The target is a C-glycoside deglycosidase beta subunit domain-containing protein from an unclassified Microbacterium.

Target sequence: MARVLMLEGALGSAPEGYLLRISLPWIRSMPLSCVTGLRVQIDAEPEERLTIDIDGRTVTPSDLARSDKWWFLQDHLQLRGHRRLRPGAHTVTASFQLVVPYLNGHDGGPLTVPFRDDRTLELDCPAPVPSASLPVA

Starting minibinder sequence: SRYAEQAKELFLEMKREYDASSPEEKKEVARMMGNVASAFAKKASKKEKREKAAFFRENFSGELGRFLLRKLLNN

Folding the sequences together gives this model.
Amino acid sequence: MARVLMLEGALGSAPEGYLLRISLPWIRSMPLSCVTGLRVQIDAEPEERLTIDIDGRTVTPSDLARSDKWWFLQDHLQLRGHRRLRPGAHTVTASFQLVVPYLNGHDGGPLTVPFRDDRTLELDCPAPVPSASLPVA
Amino acid sequence: SRYAEQAKELFLEMKREYDASSPEEKKEVARMMGNVASAFAKKASKKEKREKAAFFRENFSGELGRFLLRKLLNN
């Protein structure tokens, strides 16, 4: 099982933008409400209209705080950006903080763990399926 | 303290995942552990850091142990 946020095939094209598939780099599945500060940059340009696909609906990163859904270890989140990308390689940065609600710090607030991945990814790279829960053939 | 005990349990769980991981995956589990150690250090008292350092010395060896101590104590 990959323990990275982005695999080789994470970056895909879409009619009016791009898709980015990210995997949870944690030891167990976590509620989506524990995911904060989700950000994406492509070629050093921040994605200002980032959205996430959840159960056939598209939500914003701020909507995650109110979600009752989970990010499972075997699955990915599909993120959407709203600018077309040229074919070829792009530099991609994805980052977020994971709230770990069962660990409260000395100040009484929960532990917050930052995650960041910086990769050069080929748009529409034909790469292996990132999780066993995705259909193959 | 309760914070220190809950953090021990998390690190022991991550250690089990590290030990069970392929050589390729071990790098990423270590990165995860380092991120947690750094996050713990930002909220921990000096006493809690000393206790966690002793815990790391007792339970983690080699490069992983040295890496975790660096993440905990690096200022």

All structures and effects on binding are computed rather than measured, with each outcome reflecting how a structure prediction model judges the interface.

The first design makes S21H, E28N and R31L in the binder, for a predicted loss against the starting sequence, which remains the baseline. In the binder's second helix, Glu28 lies against target Arg3 and Val4, whereas the shorter Asn28 meets only Met1. Neither His21 nor Leu31 finds a lasting partner, so the forfeited packing may be the cost.

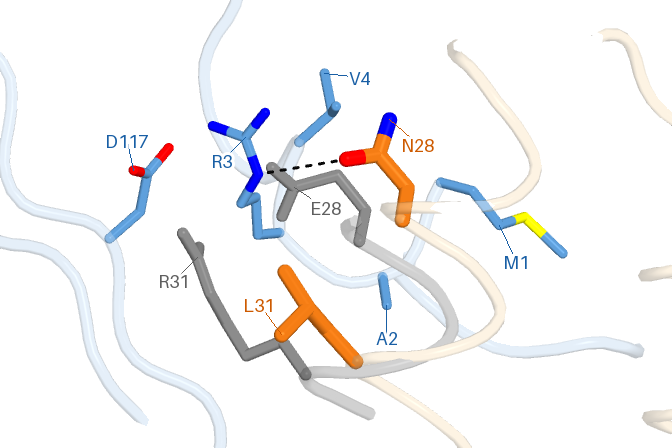
E28N and R31L are shown with target Met1, Arg3, Val4 and Asp117, with old side chains gray, new ones orange and target residues blue. Dashes in these pictures mark polar contacts in a single prediction; the text goes by what most predictions agree on, which may be fewer bonds.

Together, Y3S, L10K and R31Y are predicted to be strongly deleterious, and the binder can no longer be placed reliably. In the baseline's first helix, Tyr3 rests on target Asn104 and Gly105, and Leu10 on target Trp26 and Leu103. Serine removes a ring and lysine brings charge to a hydrophobic patch, either of which could be responsible.

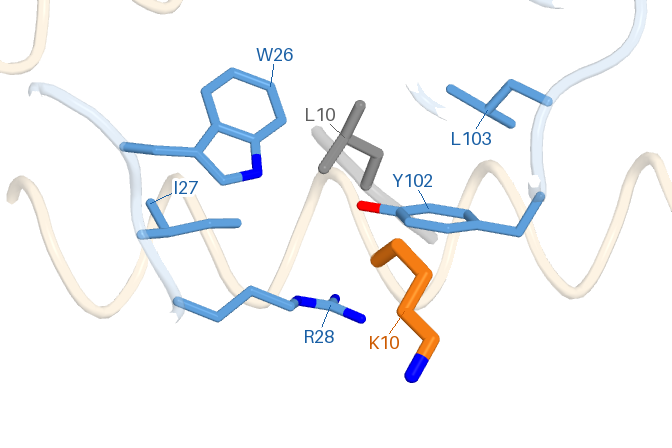
L10K is overlaid on the baseline pose beside target Trp26, Ile27 and Leu103.

R31Y, M32F and N35L give a large predicted loss, with no dependable binding geometry. Binder Met32 normally fits against target Trp26 and Ile27, while binder Asn35 hydrogen-bonds to the backbone of target Pro114. Leucine's side chain cannot make that bond, and a rigid phenyl ring may not fit where flexible methionine does.

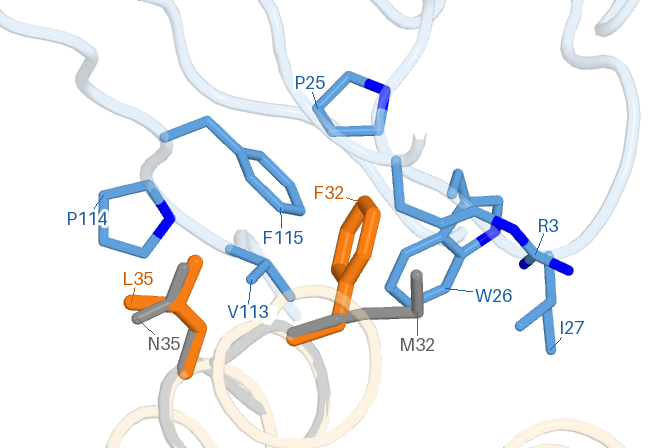
M32F and N35L are superimposed on the baseline pose near target Trp26, Ile27 and Pro114.

Combining M14F, E17K and E28Q is predicted to be highly deleterious. Binder Phe14 adds target Trp26 to that position's Ile27 contact, but binder Met32 slips from Ile27 toward Pro25. Reversing the charge at binder position 17 removes a salt bridge to target Arg3, and binder Gln28 touches only Val4. The extra aromatic contact seems not to repay these disruptions.

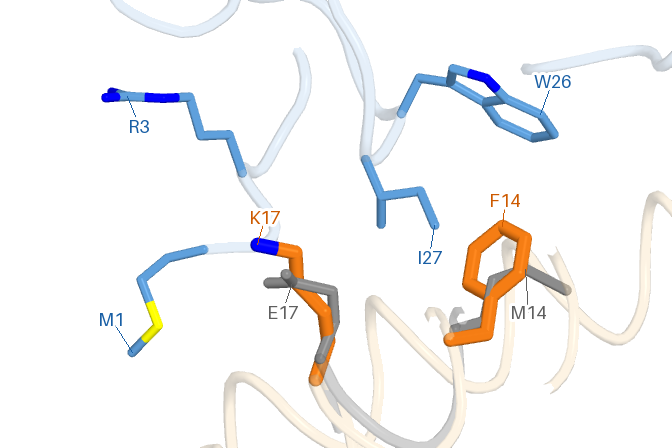
E17K and M14F appear with target Arg3, Trp26 and Ile27.

Y3F, Q6G and E28Q yield a predicted gain and become the baseline. Binder Gln28 keeps the packing on target Arg3 and Val4 without glutamate's charge. Binder Phe3 has no stable contact, and Gly6 only grazes target Leu103. Elsewhere, binder Lys43 gains a backbone hydrogen bond with target His106, while binder Glu17 leaves Ile27. These mixed changes do not clearly explain the gain.

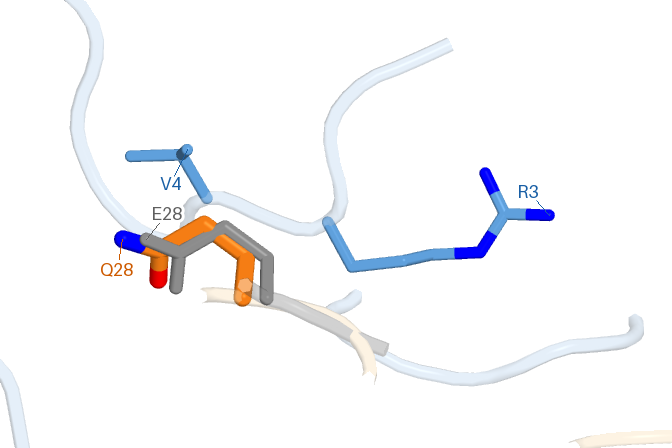
E28Q is shown beside target Arg3 and Val4.

With E13F, E17W and M32L, the predicted loss is large and the binder's placement is uncertain. In the first helix, Glu13 and Glu17 form salt bridges with target Arg28 and Arg3, respectively. Bulky aromatics cannot preserve those pairings, and branched leucine may also disturb the fit of binder position 32 against target Trp26 and Ile27.

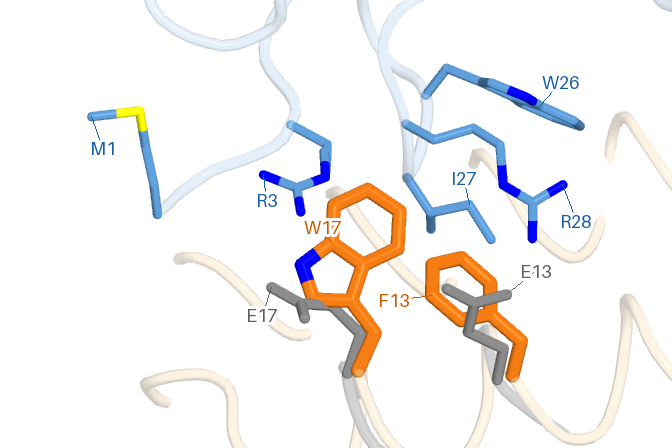
E17W and E13F are laid over the baseline pose near target Arg3, Ile27 and Arg28.

The design carrying E17R, F40D and E48D is predicted to be strongly deleterious and gives no trustworthy complex. Arginine replaces the partner of target Arg3 with a like charge, and aspartate replaces the binder ring that covers target Leu103 and Leu111. Both are plausible penalties. Binder Glu48, which hydrogen-bonds to target His106 from the third helix, is also shortened.

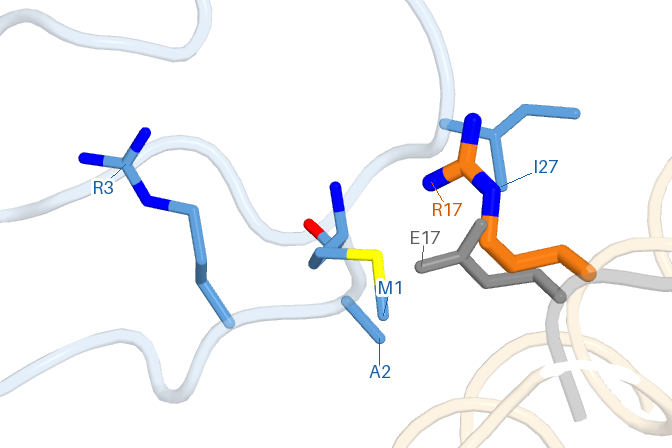
E17R is drawn with target Met1, Arg3 and Ile27.

G6K, A41G and E48D are predicted to be beneficial, and all three are carried forward. Binder Lys6 only brushes target Tyr102 and Leu103, Gly41 has no steady partner, and Asp48 reduces the hydrogen bond with target His106 to a glancing touch. Binder Leu10 also loses Leu103. The contacts do not account for the gain, but E48D is evidently tolerable here.

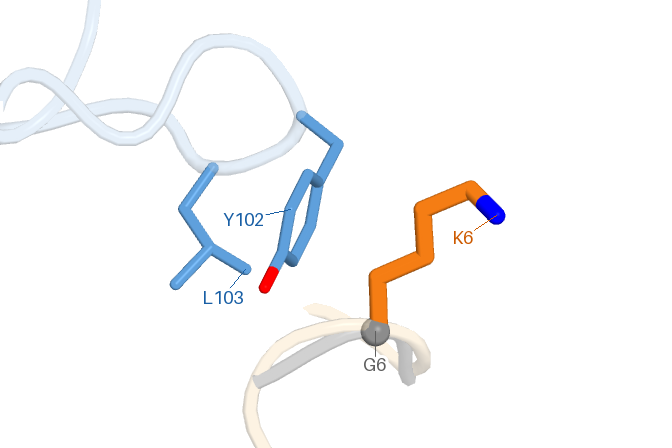
G6K appears next to target Tyr102 and Leu103.

L10H, R31Y and M32I bring a large predicted loss. Binder Arg31, which in this baseline bonds to the backbone of target Arg116 and pairs with Asp117, gives way to a tyrosine lying on target Val4 and Phe115. Binder His10 and Ile32 both keep target Trp26 and find new neighbors, but both leave Ile27. Polar histidine and beta-branched isoleucine may suit this hydrophobic patch poorly.

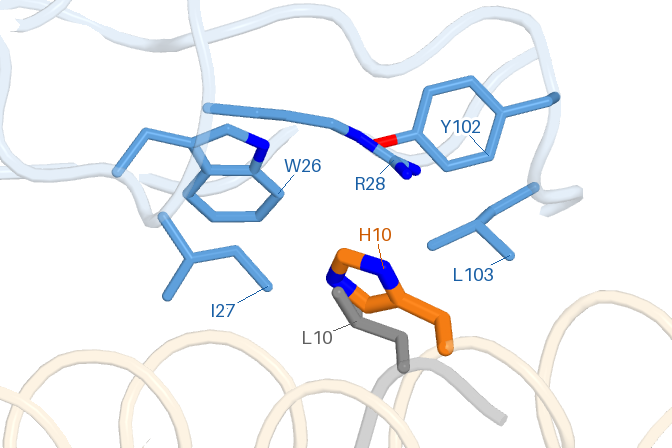
L10H is shown among target Trp26, Ile27, Tyr102 and Leu103.

R2M, Q28D and R31W are predicted to be about neutral, so the baseline stands. Binder Trp31 trades arginine's polar bonds for packing on target Val4, Pro25 and Phe115. Binder Asp28 keeps Val4 but loses Arg3, binder Asn35 loses its bond to target Pro114, and binder Met2 makes no lasting contact. The added nonpolar packing may roughly offset what is given up.

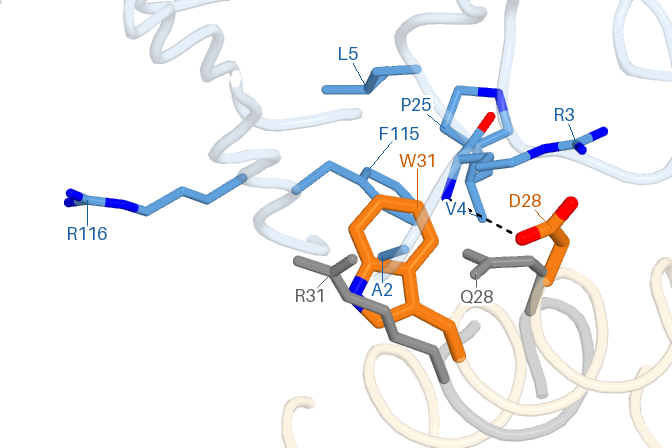
R31W and Q28D are drawn with target Arg3, Val4, Pro25 and Phe115.

For M32H, K43E and D48N, the prediction is a large loss, without a well-defined complex. Histidine puts a polar ring where binder Met32 meets target Trp26 and Ile27. Binder Lys43 lies against target His106, so glutamate there could be repelled by the neighboring Asp107. Binder Asp48 has only a marginal contact to lose.

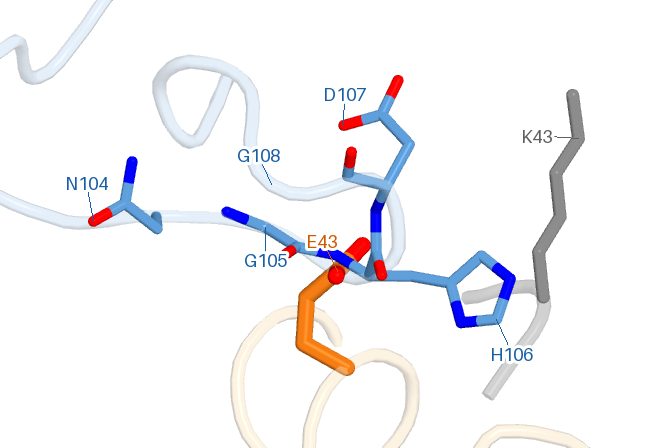
K43E is overlaid on the baseline pose beside target Gly105, His106 and Asp107.

E25M, A44V and D48L are predicted to be highly deleterious, leaving the binding mode unresolved. In the baseline, binder Glu25 touches target Met1, while Ala44, in a binder loop, and Asp48 only skim target His106. Such light contacts explain little, though added hydrophobic groups might disturb the binder's own structure.

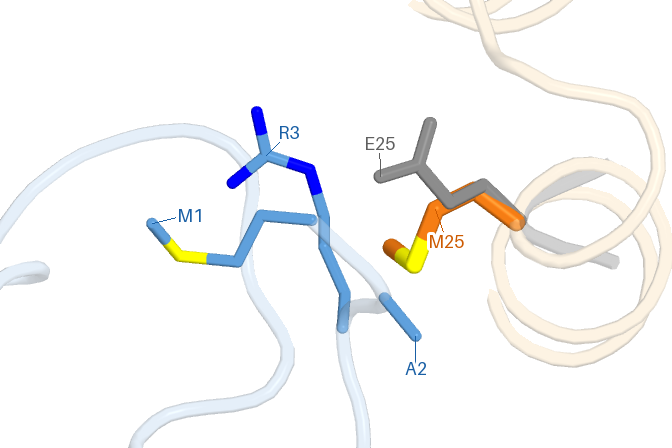
E25M is placed on the baseline pose near target Met1, Ala2 and Arg3.

Introducing E13I, E25M and K43Y produces a large predicted loss, again with no reliable placement. Isoleucine cannot keep the salt bridge from binder Glu13 to target Arg28, and tyrosine may crowd the target loop where binder Lys43 meets His106. E25M is shared with the previous design, but its own effect is not isolated.

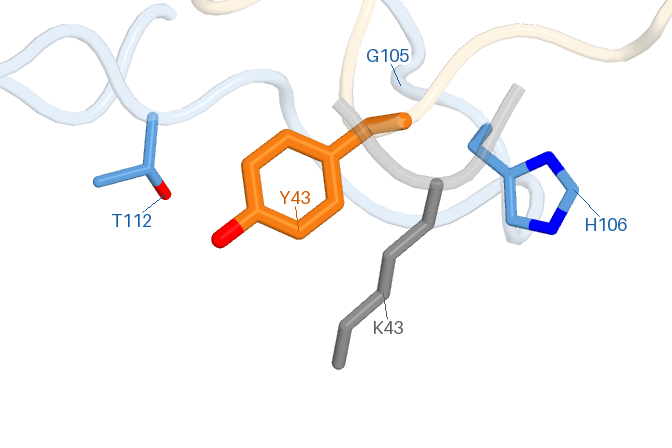
K43Y is superimposed on the baseline pose with target Gly105, His106 and Thr112.

K6Q, Q28E and R66E are predicted to be deleterious. Binder Glu28 keeps target Val4 but loses Arg3, despite their opposite charges. Binder Gln6 is as peripheral as lysine, position 66 in the fourth helix has no stable contact, and Leu10 regains target Leu103. Glutamine may fit binder position 28 better, although the neutral design containing Asp28 cautions against blaming charge alone.

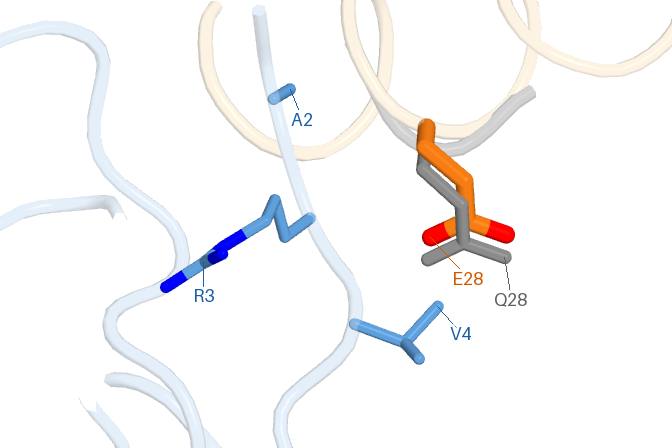
Q28E appears with target Ala2, Arg3 and Val4.

K6G, S45T and K52L give a predicted gain and form the new baseline. Thr45, in a binder loop, adds a methyl group and now rests against target His106, while binder Leu52 has no steady partner. Binder Gly6 hardly reaches the target, but nearby Phe3 settles onto target Leu103, Asn104 and Gly105 as binder Phe40 leaves Leu103 and Leu111. Removing lysine may make room for Phe3, though the earlier Gly6 baseline lacks this packing, so the other substitutions probably matter too.

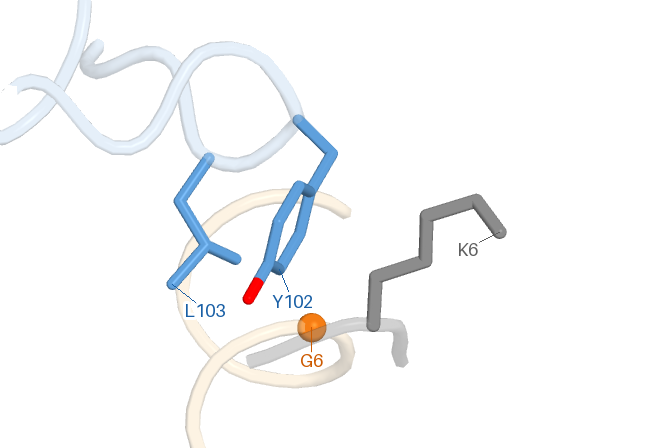
K6G is shown beside target Tyr102 and Leu103.

The combination of F3W, L10N and E24D is predicted to be strongly deleterious, and no convincing complex emerges. Tryptophan may be too large for the seat that binder Phe3 occupies on target Leu103 to Gly105 and Leu111. Asparagine puts an amide where binder Leu10 covers target Trp26 and Leu103. Binder Glu24 has no lasting contact to give up.

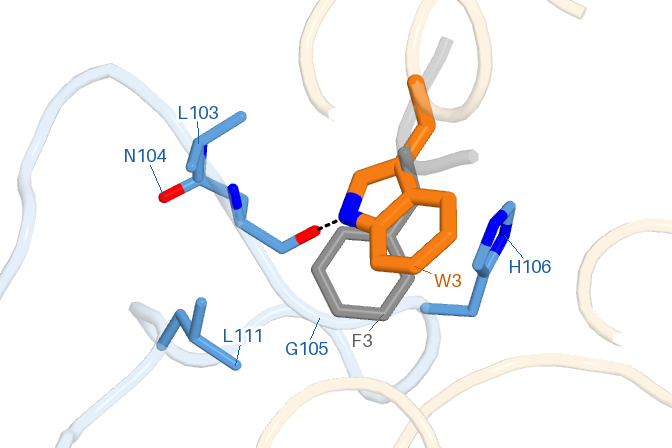
F3W is drawn with target Leu103, Asn104, Gly105 and Leu111.

G6W, L10V and E13F lead to a large predicted loss and an uncertain binding geometry. Tryptophan adds bulk near target Leu103, valine may fall short of target Trp26 and Leu103, and phenylalanine cannot form the salt bridge to target Arg28. Their contributions cannot be separated.

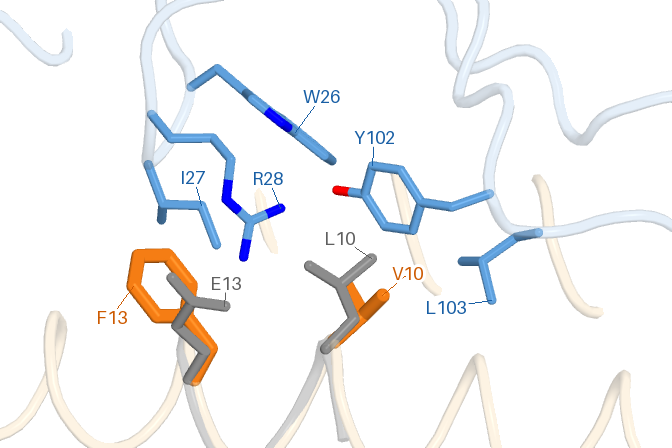
E13F and L10V are laid over the baseline pose near target Trp26, Arg28 and Leu103.

F3Y, L10F and D48E are predicted to be highly deleterious. Binder Phe10 spreads onto target Ile27, Arg28 and Tyr102, but binder Tyr3 loses target Leu103 and Leu111. Binder Glu48 drops the hydrogen bond that Asp48 makes to target His106 in this baseline, and binder Lys43 no longer packs against target Gly109, Pro110 and Leu111. Broader contact at one position seems to come at the expense of this target loop.

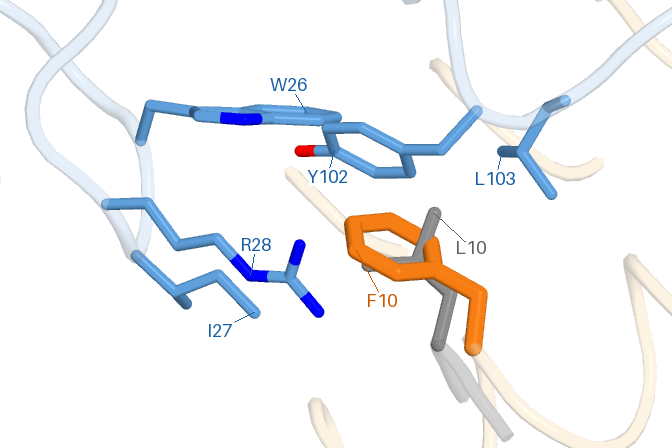
L10F appears among target Trp26, Ile27, Arg28, Tyr102 and Leu103.

The best design overall carries Y3F, Q6G, E28Q, A41G, S45T, E48D and K52L. It shows a large predicted gain over the start, with a confidently modelled interface.

Final sequence: SRFAEGAKELFLEMKREYDASSPEEKKQVARMMGNVASAFGKKATKKDKRELAAFFRENFSGELGRFLLRKLLNN

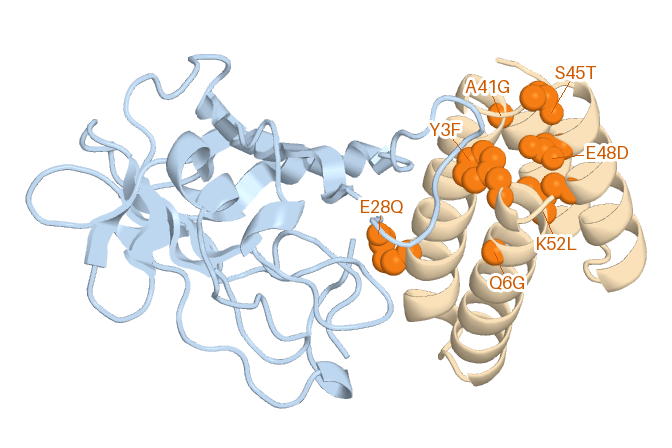
The whole final complex shows the target in pale blue and the binder in pale orange, with side chains that differ from the start as orange spheres.

Because the substitutions come in groups, preferences at single positions are inferences. The predictions favor a binder that covers target Trp26, Ile27 and Leu103 with medium-sized hydrophobic side chains, supplied here by Leu10, Met14, Met32 and Val36, with a small Ala39 against target Leu111 and Val113. Every design that replaces binder Leu10 or Met32 is a large predicted loss, even when the replacement is hydrophobic.

Around that core, the predictions favor glutamates at binder positions 13 and 17, near target Arg28 and Arg3, although only Glu13 keeps its salt bridge in the final model. They also favor binder Gln28 against target Val4, and Asn35 bonded to the backbone of target Pro114. Binder Arg31 bonds to the backbone of target Arg116, though tryptophan appears tolerable in its place. Along the target loop from Leu103 to Leu111, the favored binder offers a phenyl ring at position 3, Lys43 to pair with target Asp107, and short polar Thr45 and Asp48 beside target His106. The predictions argue against polar or larger groups at binder positions 10 and 32, against removing or reversing the charges at 13, 17 and 43, and against adding contacts at the cost of existing packing.